# Editing a minibinder against a bacterial UPF0175 family protein

Target, a UPF0175 family protein from bacteria (possibly a single domain of it): MALSLDVQIPEHLKTTLELAGYSPETLSREARRTLAAYLYTRNILTLAQAAELADMPVREFIPFLAGMGLPVINYPPDELAHDIESIEWQIQER

Starting minibinder: GRKYRVIKRNTKKFGDYIYYLILAKDLDKGPDTYHANVLVTNDDDDEIIAYFRVEMERVDGKFVAAPDADEDLFEISQEILEN

Predicted complex (target, then binder):
């Protein structure tokens, strides 16, 4: 049996959100994606588990995290710059 | 300095994002040790979306994630590598 959450939105905010184009469905989807990102950053869910909660494959969830300011980076910064330069030479034709 | 030899490079586009992979054999560790560096950019290559490294080993002709490696990132690296 799936866990179900109940979120109450104050009446005065409901009109604002509706005018911005949100529906209960899109708010629910946004809430799931945001919660997934949060639980991932808290190390409560793995990348794959958070992607599953967000209803995304991992390859889509990674850019989603980046859009929230949570890029997946697990490599020392100085080595990162060096490796990026090497990769960029492979992708640039100029 | 670098203690590896590049084995393969590959690139795959997923939606609006480009995944670049460099697979290398480690030369300063045990036999059959490898790593992949993966860079993810937007379509214009002007923003870094993600960058990660996955340690791996070769067992019976197949790559497997190293004991401490992130299994999820390993699976992504294999999708890029085998495409």
């Amino acid at each position: 049996m799936a866990l179900s959450l109940d979120v109450q939105i104050p009446e005065h905010l409901k009109t604002t959100l509706e005018l911005a184009g949100y529906s209960p469905e899109t708010l629910s989807r946004e809430a799931r994606r945001t919660l997934a990102a949060y639980l991932y950053t808290r190390n409560i869910l793995t990348l794959a588990q958070a992607a599953e909660l967000a209803d995304m494959p991992v390859r889509e969830f990674i850019p989603f995290l980046a859009g929230m300011g949570l890029p997946v980076i697990n490599y020392p910064p100085d080595e990162l710059a060096h490796d990026i330069e090497s990769i960029e030479w492979q992708i640039q034709e100029r | 300095g670098r203690k590896y030899r590049v084995i393969k490079r590959n690139t795959k586009k997923f939606g609006d994002y480009i995944y670049y992979l460099i697979l290398a054999k480690d030369l300063d560790k045990g036999p059959d040790t490898y790593h992949a560096n993966v860079l993810v950019t937007n379509d214009d290559d002007d923003e870094i979306i993600a960058y990660f490294r996955v340690e791996m080993e070769r067992v019976d002709g197949k790559f497997v994630a190293a004991p401490d490696a992130d299994e999820d990132l390993f699976e992504i690296s294999q999708e890029i590598l085998e495409n």

All structures and binding effects described here come from a prediction model, not from laboratory measurements.

## p.Leu73Gly

The first mutant removes the side chain of binder Leu73, a helix residue resting against target Leu47 and Val72. The predicted effect is negative, and the binder can no longer be placed with confidence. Glycine probably costs both hydrophobic contact and helix stability. The starting design remains the parent sequence, which is replaced only when a mutant improves on it.

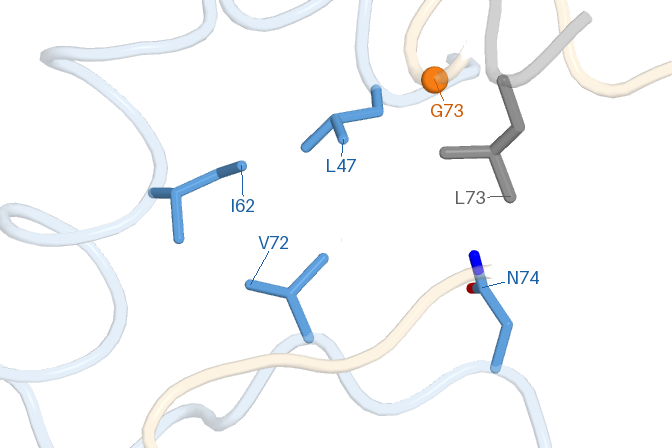
The binder's p.Leu73Gly edit, with the old side chain gray, the new residue orange, and target Leu47, Ile62, Val72 and Asn74 blue. Each close-up shows one of several predicted models, with close polar atoms joined by dashes; the discussion ignores those that don't recur across predictions.

## p.Arg9Leu and p.Tyr19Arg

Binder Arg9, in the first strand, grazes target Gln90, while Tyr19, in the second, hydrogen-bonds to the backbone of target Arg59. Computed binding goes down with this pair, and no reliable pose emerges. An arginine beside target Arg59 could be repelled, though either edit may be responsible.

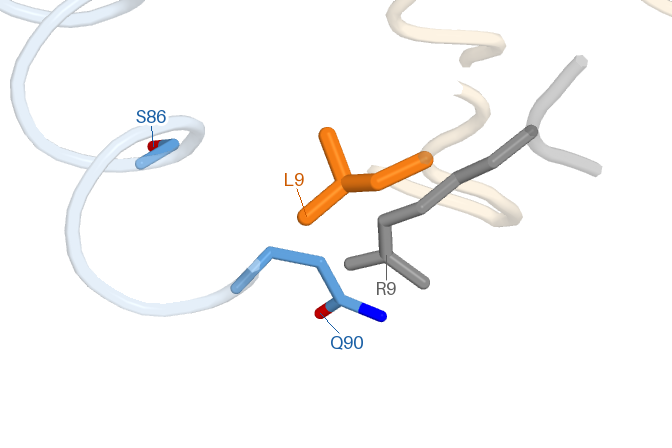
The p.Arg9Leu edit near target Ser86 and Gln90.

## p.Ala50His and p.Asp72Leu

In the binder's fourth strand, Ala50 touches target Val72. Binder Asp72, in the helix, lies against target Leu47 and Ala48 and hydrogen-bonds to the latter's backbone. The calculation disfavors the mutant and finds no convincing complex. Histidine may be too bulky here, and leucine cannot make aspartate's side-chain hydrogen bond.

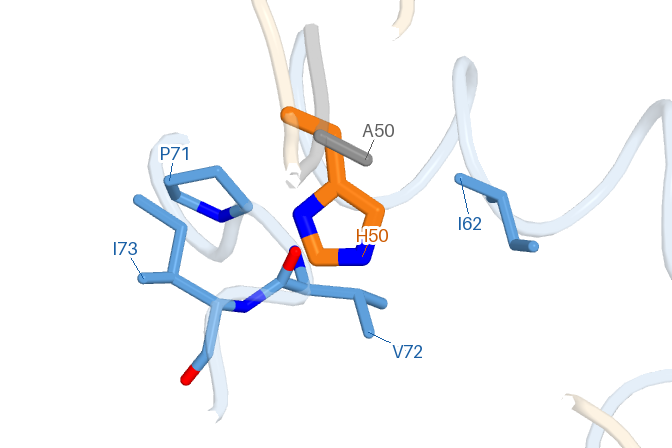
The p.Ala50His edit laid onto the parent's pose, with target Ile62, Pro71, Val72 and Ile73.

## p.Arg2Leu and p.Tyr20Phe

Both binder residues make only glancing contact: Arg2, in a loop, with target His82, and Tyr20, in the second strand, with target Ile91. The change is computed to be unfavorable, and the binding pose becomes uncertain. Such faint contacts do not explain the result.

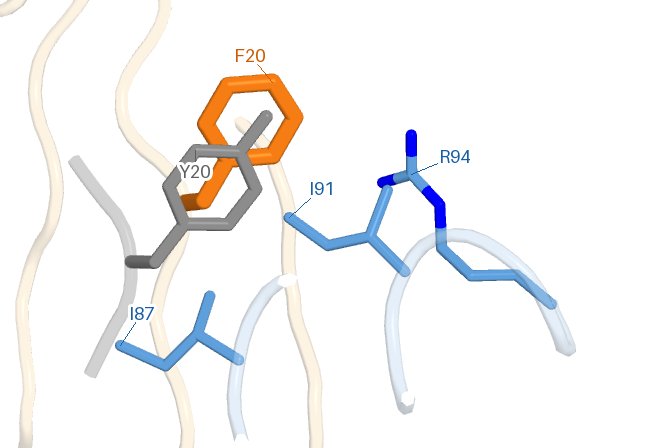
The p.Tyr20Phe edit beside target Ile87, Ile91 and Arg94.

## p.Tyr51Asn

Binder Tyr51, in the fourth strand, pairs its backbone with target Val72 and Asn74 and leans on target Tyr75 and Leu80. With asparagine, computed binding goes down and no dependable pose remains. A polar amide may be a poor match for this largely nonpolar patch.

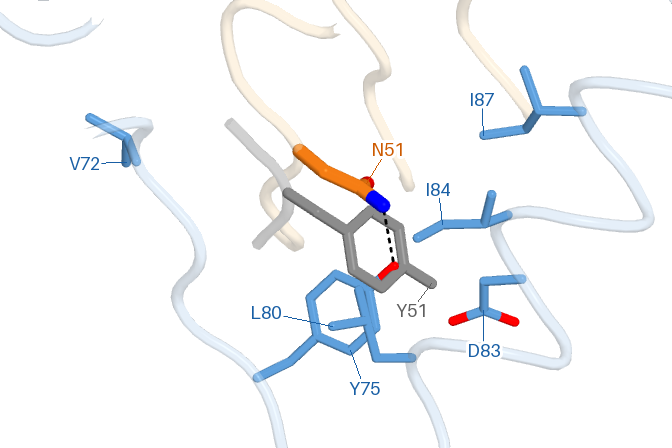
The p.Tyr51Asn edit among target Val72, Tyr75, Leu80 and Ile84.

## p.Tyr51Ala

The same binder tyrosine now shrinks to alanine, giving up the ring that meets target Tyr75 and Leu80. The predicted effect is positive, and this mutant becomes the parent sequence.

Ala51 keeps the backbone hydrogen bonds to target Val72 and Asn74 and still touches target Tyr75. The binder shifts, bringing its Tyr4 against target Glu79, its Ile22 against target Asp83, and its Arg9 into a hydrogen bond with target Ser86. A small nonpolar side chain apparently lets the sheet settle against the target helix carrying those residues.

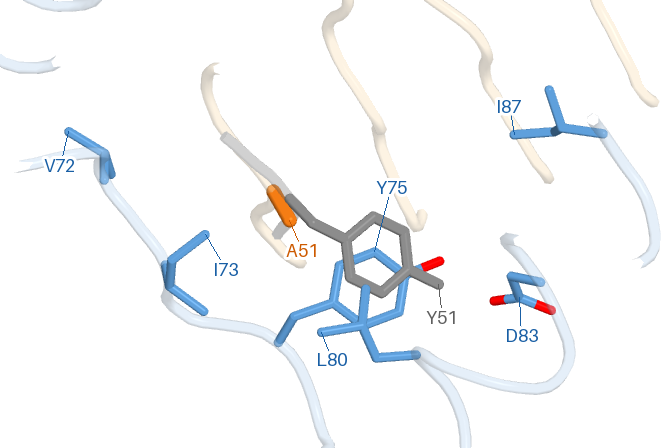
The p.Tyr51Ala edit with target Val72, Tyr75, Leu80 and Asp83.

## p.Arg53Gln and p.Ile76Arg

Binder Arg53, in the fourth strand, pairs backbones with target Asn74, touches target Pro76 and forms a salt bridge with target Glu79. Binder Ile76, in the helix, brushes target Val58, Arg59 and Ile62. This mutant is strongly disfavored by the calculation.

Gln53 still bonds to target Asn74 but loses the salt bridge, and Arg76 lies against target Arg59. The pose shifts, undoing the new contacts of binder Tyr4 and Arg9. Lost charge attraction and added repulsion could both contribute.

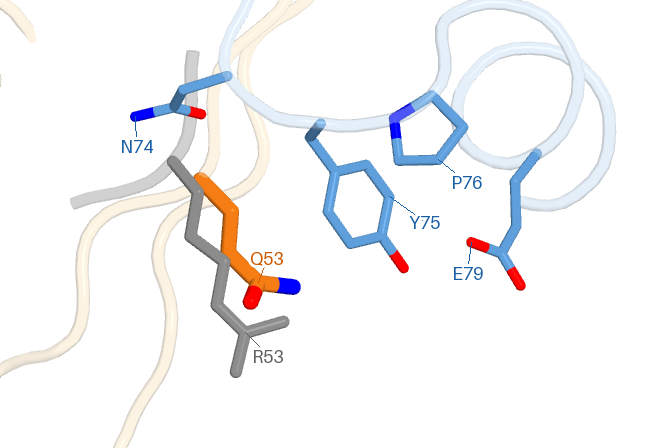
The p.Arg53Gln edit alongside target Asn74, Tyr75, Pro76 and Glu79.

## p.Val38Thr and p.Leu39Tyr

In the binder's third strand, Val38 just reaches target Tyr75, while Leu39 nestles among target Tyr75, Asp83, Ile84 and Ile87. The predicted effect is about neutral, so the parent sequence stays.

Thr38 has no lasting contact, and Tyr39 hydrogen-bonds to target Tyr75 and touches target Ile87. Binder Tyr19 and Phe52 gain contacts while Tyr4, Arg9 and Tyr20 lose some, which suggests an even trade.

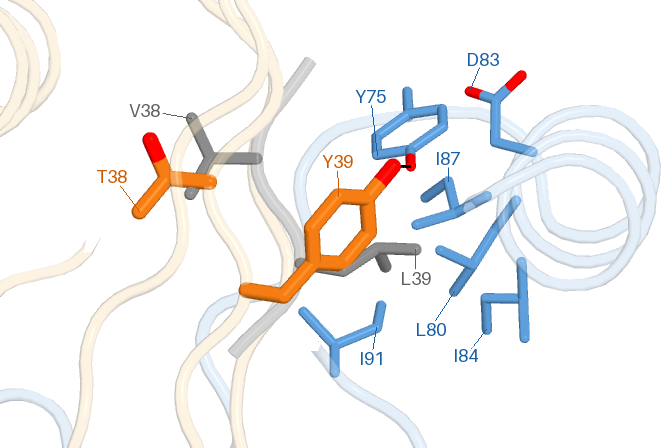
The p.Leu39Tyr and p.Val38Thr edits near target Tyr75, Asp83, Ile84 and Ile87.

## p.Ala50Ser and p.Ile76Leu

Binder Ala50 rests on target Val72, and binder Ile76 only skims target Val58, Arg59 and Ile62. Computed binding goes up, and both edits join the parent sequence.

Ser50 hydrogen-bonds to the backbone of target Val72, and Leu76 settles against target Arg59. Binder Tyr19 also engages that arginine, and binder Phe52 meets target Val72. A compact hydroxyl and a differently branched hydrophobic side chain may each improve the fit, but their effects cannot be separated.

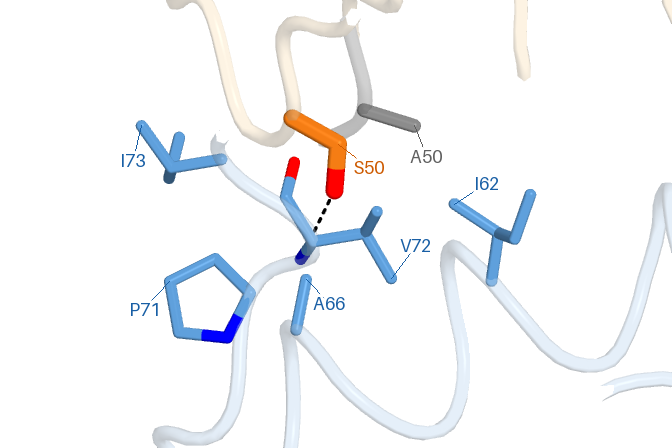
The p.Ala50Ser edit with target Ile62, Ala66, Pro71 and Val72.

## p.Ile18Pro and p.Ala51Phe

Binder Ile18, in the second strand, has no regular target contact, whereas binder Ala51 pairs with target Val72 and Asn74 and touches target Tyr75. The predicted effect is strongly negative, with no trustworthy pose. Proline lacks a backbone NH and may disrupt the sheet, while phenylalanine restores the bulk whose removal was favored earlier.

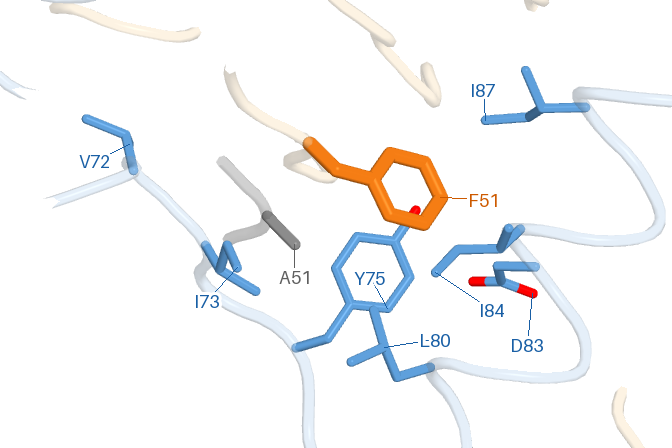
The p.Ala51Phe edit among target Val72, Tyr75, Leu80 and Ile84.

## p.Tyr19Gln and p.Ser50Met

Both binder residues hydrogen-bond to the target backbone, Tyr19 at Arg59, which it also lies against, and Ser50 at Val72. Computed binding goes down sharply.

Gln19 makes no stable contact, and Met50 touches target Ile62 instead. The binder moves, and its Tyr4, Arg9 and Phe14 lose contacts. The original hydroxyl groups probably help hold it in register.

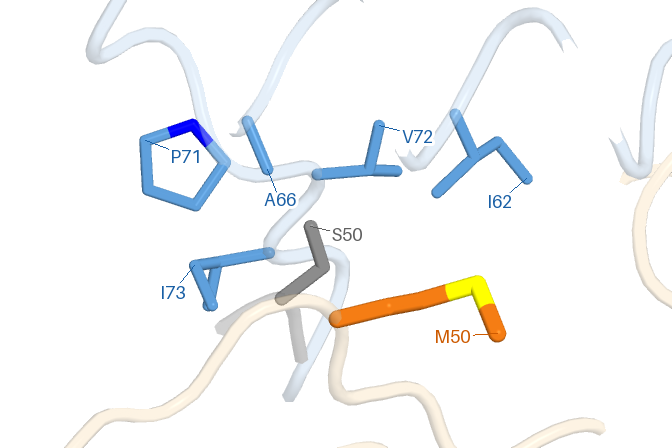
The p.Ser50Met edit beside target Ile62, Ala66, Pro71 and Val72.

## p.Lys12Leu and p.Ile48Val

Binder Lys12, in the first strand, has no consistent partner, and binder Ile48, in a loop, touches target Ile84. The calculation favors this mutant, making it the parent sequence.

Leu12 grazes target Arg59, and Val48 stays on target Ile84. Elsewhere, binder Phe14 reaches target Glu60 and binder Asp46 reaches target Ile91. A subtle improvement in fit is plausible, but the contacts do not show which edit matters.

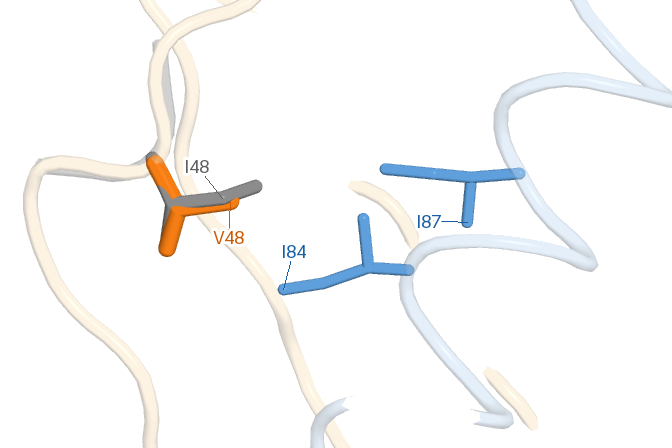
The p.Ile48Val edit next to target Ile84 and Ile87.

## p.Tyr20Arg and p.Ile22Val

In the binder's second strand, Tyr20 now covers target Ile87 and Ile91, and Ile22 meets target Asp83. The pair is computed to be unfavorable.

Arg20 only brushes target Ile84, while Val22 contacts target Ile84 and Ile87. Binder Arg53 gains a salt bridge to target Asp83, but binder Asn37 loses its hydrogen bonds to target Glu79 and Asp83. Those losses and the missing ring may outweigh the gains.

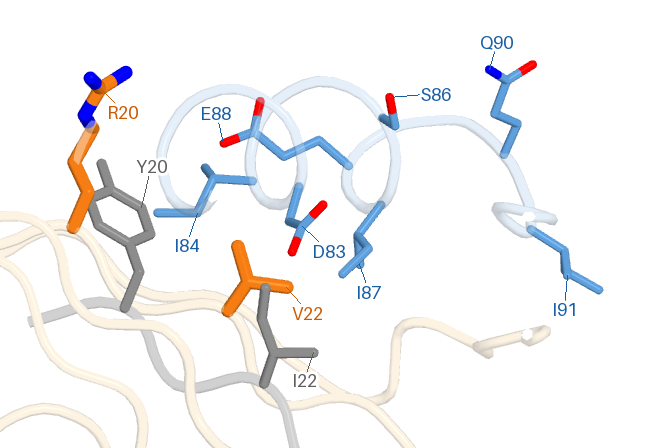
The p.Tyr20Arg and p.Ile22Val edits with target Asp83, Ile84, Ile87 and Ile91.

## p.Val40Tyr

Binder Val40 sits in the third strand without a persistent target contact. Tyrosine here has a large negative predicted effect. It reaches target Ile62 and Pro63, but binder Tyr19, Ile49 and Phe52 lose their packing against target Arg59, Pro63 and Val72, respectively. The ring seems to crowd out more useful contacts.

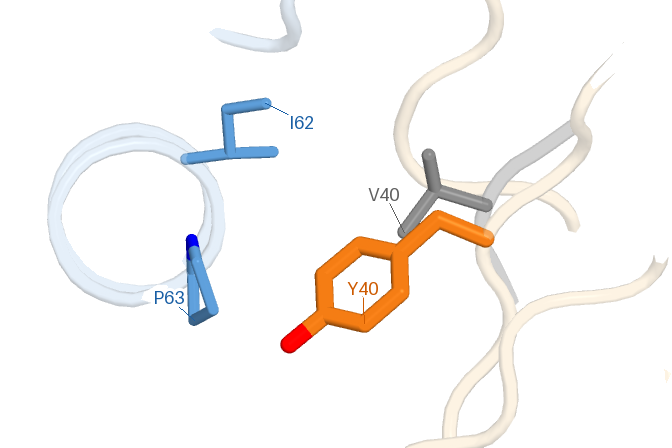
The p.Val40Tyr edit near target Ile62 and Pro63.

## p.Tyr20Arg

This mutant changes only binder Tyr20, the ring lying over target Ile87 and Ile91. Computed binding goes down. Arg20 contacts target Trp89 instead, binder Ile22 leaves target Asp83, and binder Asn37 again loses its hydrogen bonds. Arginine alone is thus enough for a predicted loss, probably because it covers the hydrophobic isoleucines poorly.

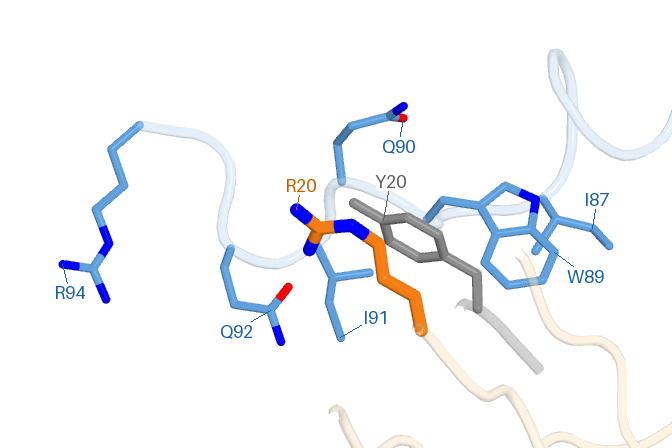
The p.Tyr20Arg edit with target Ile87, Trp89 and Ile91.

## p.Arg9Glu

This edit reverses the charge of binder Arg9, which hydrogen-bonds to target Ser86. It is disfavored by the calculation. Glu9 loses that bond and only skims target Gln90. The shorter side chain may not reach, and its negative charge may suit this acidic target helix poorly.

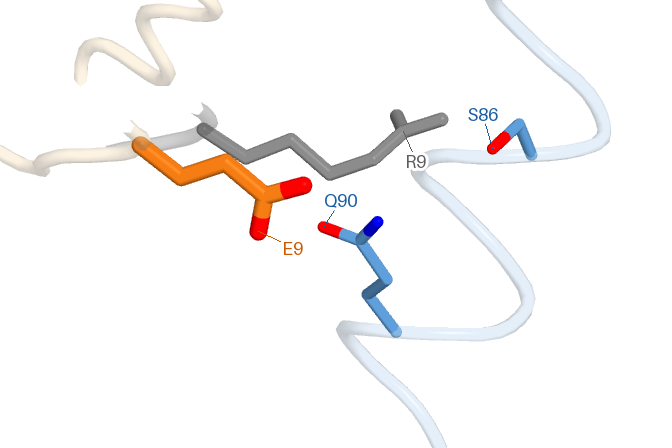
The p.Arg9Glu edit beside target Ser86 and Gln90.

## p.Gly1His and p.Thr41Ile

Gly1, at the binder's tip, has no settled contact, and Thr41, in its third strand, grazes target Ile87. Computed binding is essentially unchanged, and neither edit is kept. His1 remains unengaged and Ile41 makes the same light touch, suggesting that both positions are peripheral.

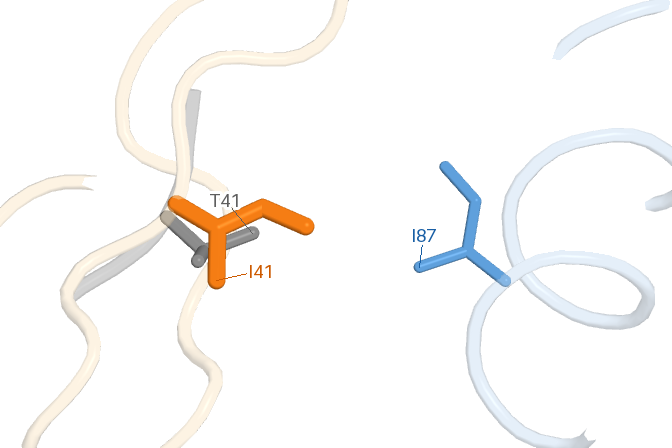
The p.Thr41Ile edit near target Ile87.

## p.Val40Tyr and p.Glu57Arg

Neither binder Val40 nor Glu57, in the fourth strand, holds a contact with the target. Their replacement is computed to be highly unfavorable. Tyr40 meets target Ile62, Arg57 finds no partner, and binder Asn37 and Ile49 lose contacts. Given its effect alone, the tyrosine is the likely cause.

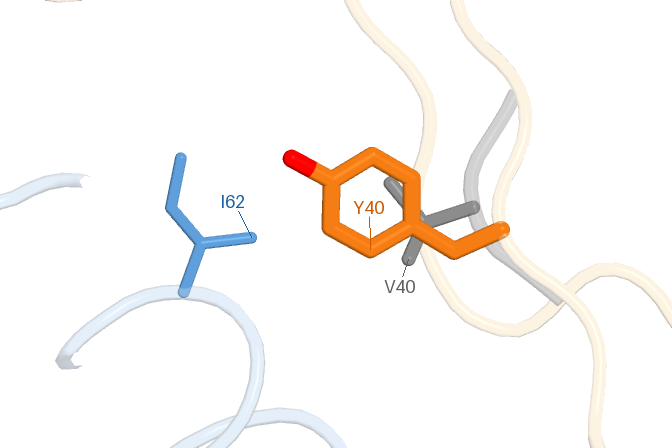
The p.Val40Tyr edit beside target Ile62.

## p.Val40Tyr and p.Ile49Val

Here the edit at the unengaged binder Val40 accompanies a shortening of Ile49, a fourth-strand residue touching target Pro63 and Ala66. The calculation strongly disfavors the combination. Tyr40 takes over target Pro63, Val49 retains only target Ala66, and binder Phe52 leaves target Val72. Trimming the neighbor apparently does not make enough room for the ring.

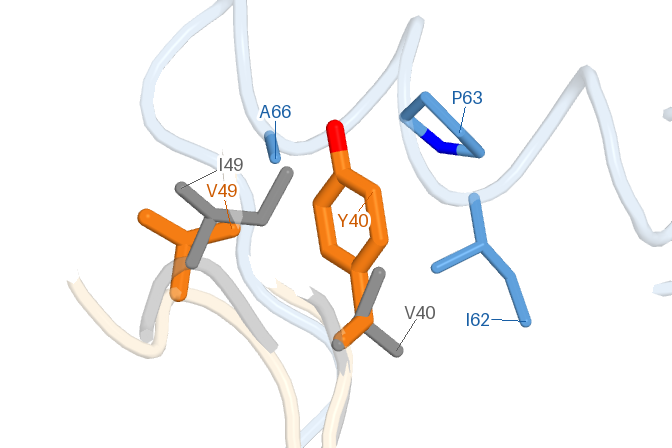
The p.Ile49Val and p.Val40Tyr edits with target Ile62, Pro63 and Ala66.

## The resulting design

The best design carries p.Lys12Leu, p.Ile48Val, p.Ala50Ser, p.Tyr51Ala and p.Ile76Leu. Its predicted binding is far better than the starting design's, and its interface is modelled with confidence.

Final sequence: GRKYRVIKRNTLKFGDYIYYLILAKDLDKGPDTYHANVLVTNDDDDEVISAFRVEMERVDGKFVAAPDADEDLFELSQEILEN

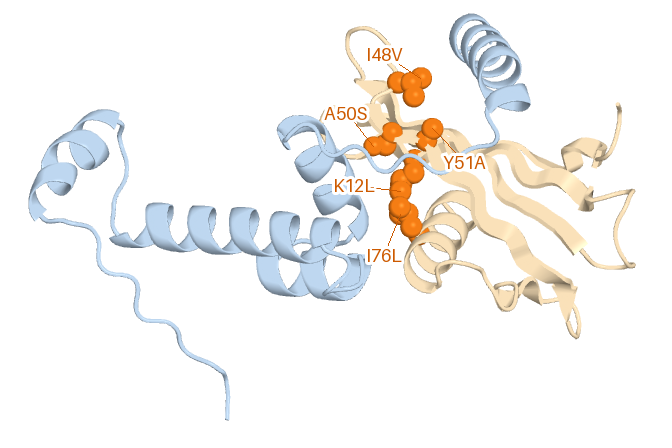
The whole final complex, with the target pale blue, the binder pale orange and the side chains that differ from the start as orange spheres.

## What this target wants from a binder

The predictions favor a binder strand paired with the backbone of target Val72 and Asn74. Along that strand, they prefer a small nonpolar alanine at position 51, the only gain traced to a single edit. The best design also has a small hydroxyl at 50 and an arginine at 53 facing target Glu79, though the evidence for these comes from paired edits.

Against the target helix running from Glu79 to Ile91, the calculation favors binder Arg9 for hydrogen bonding and Tyr20 for covering the isoleucines, supported by polar Asn37 and hydrophobic Leu39 and Val48. On the other side, binder Phe14, Tyr19 and Leu76 surround target Arg59, binder Ile49 covers target Pro63 and Ala66, and binder Asp72 hydrogen-bonds to the backbone of target Leu47 and Ala48, beside the binder's hydrophobic Leu73.

In the binder, the predictions argue against tyrosine at 40, asparagine or an aromatic ring at 51, arginine at 20, glutamate at 9 and glycine at 73. They tend to favor side chains that let the whole sheet sit closely over larger ones that gain a contact by displacing their neighbors.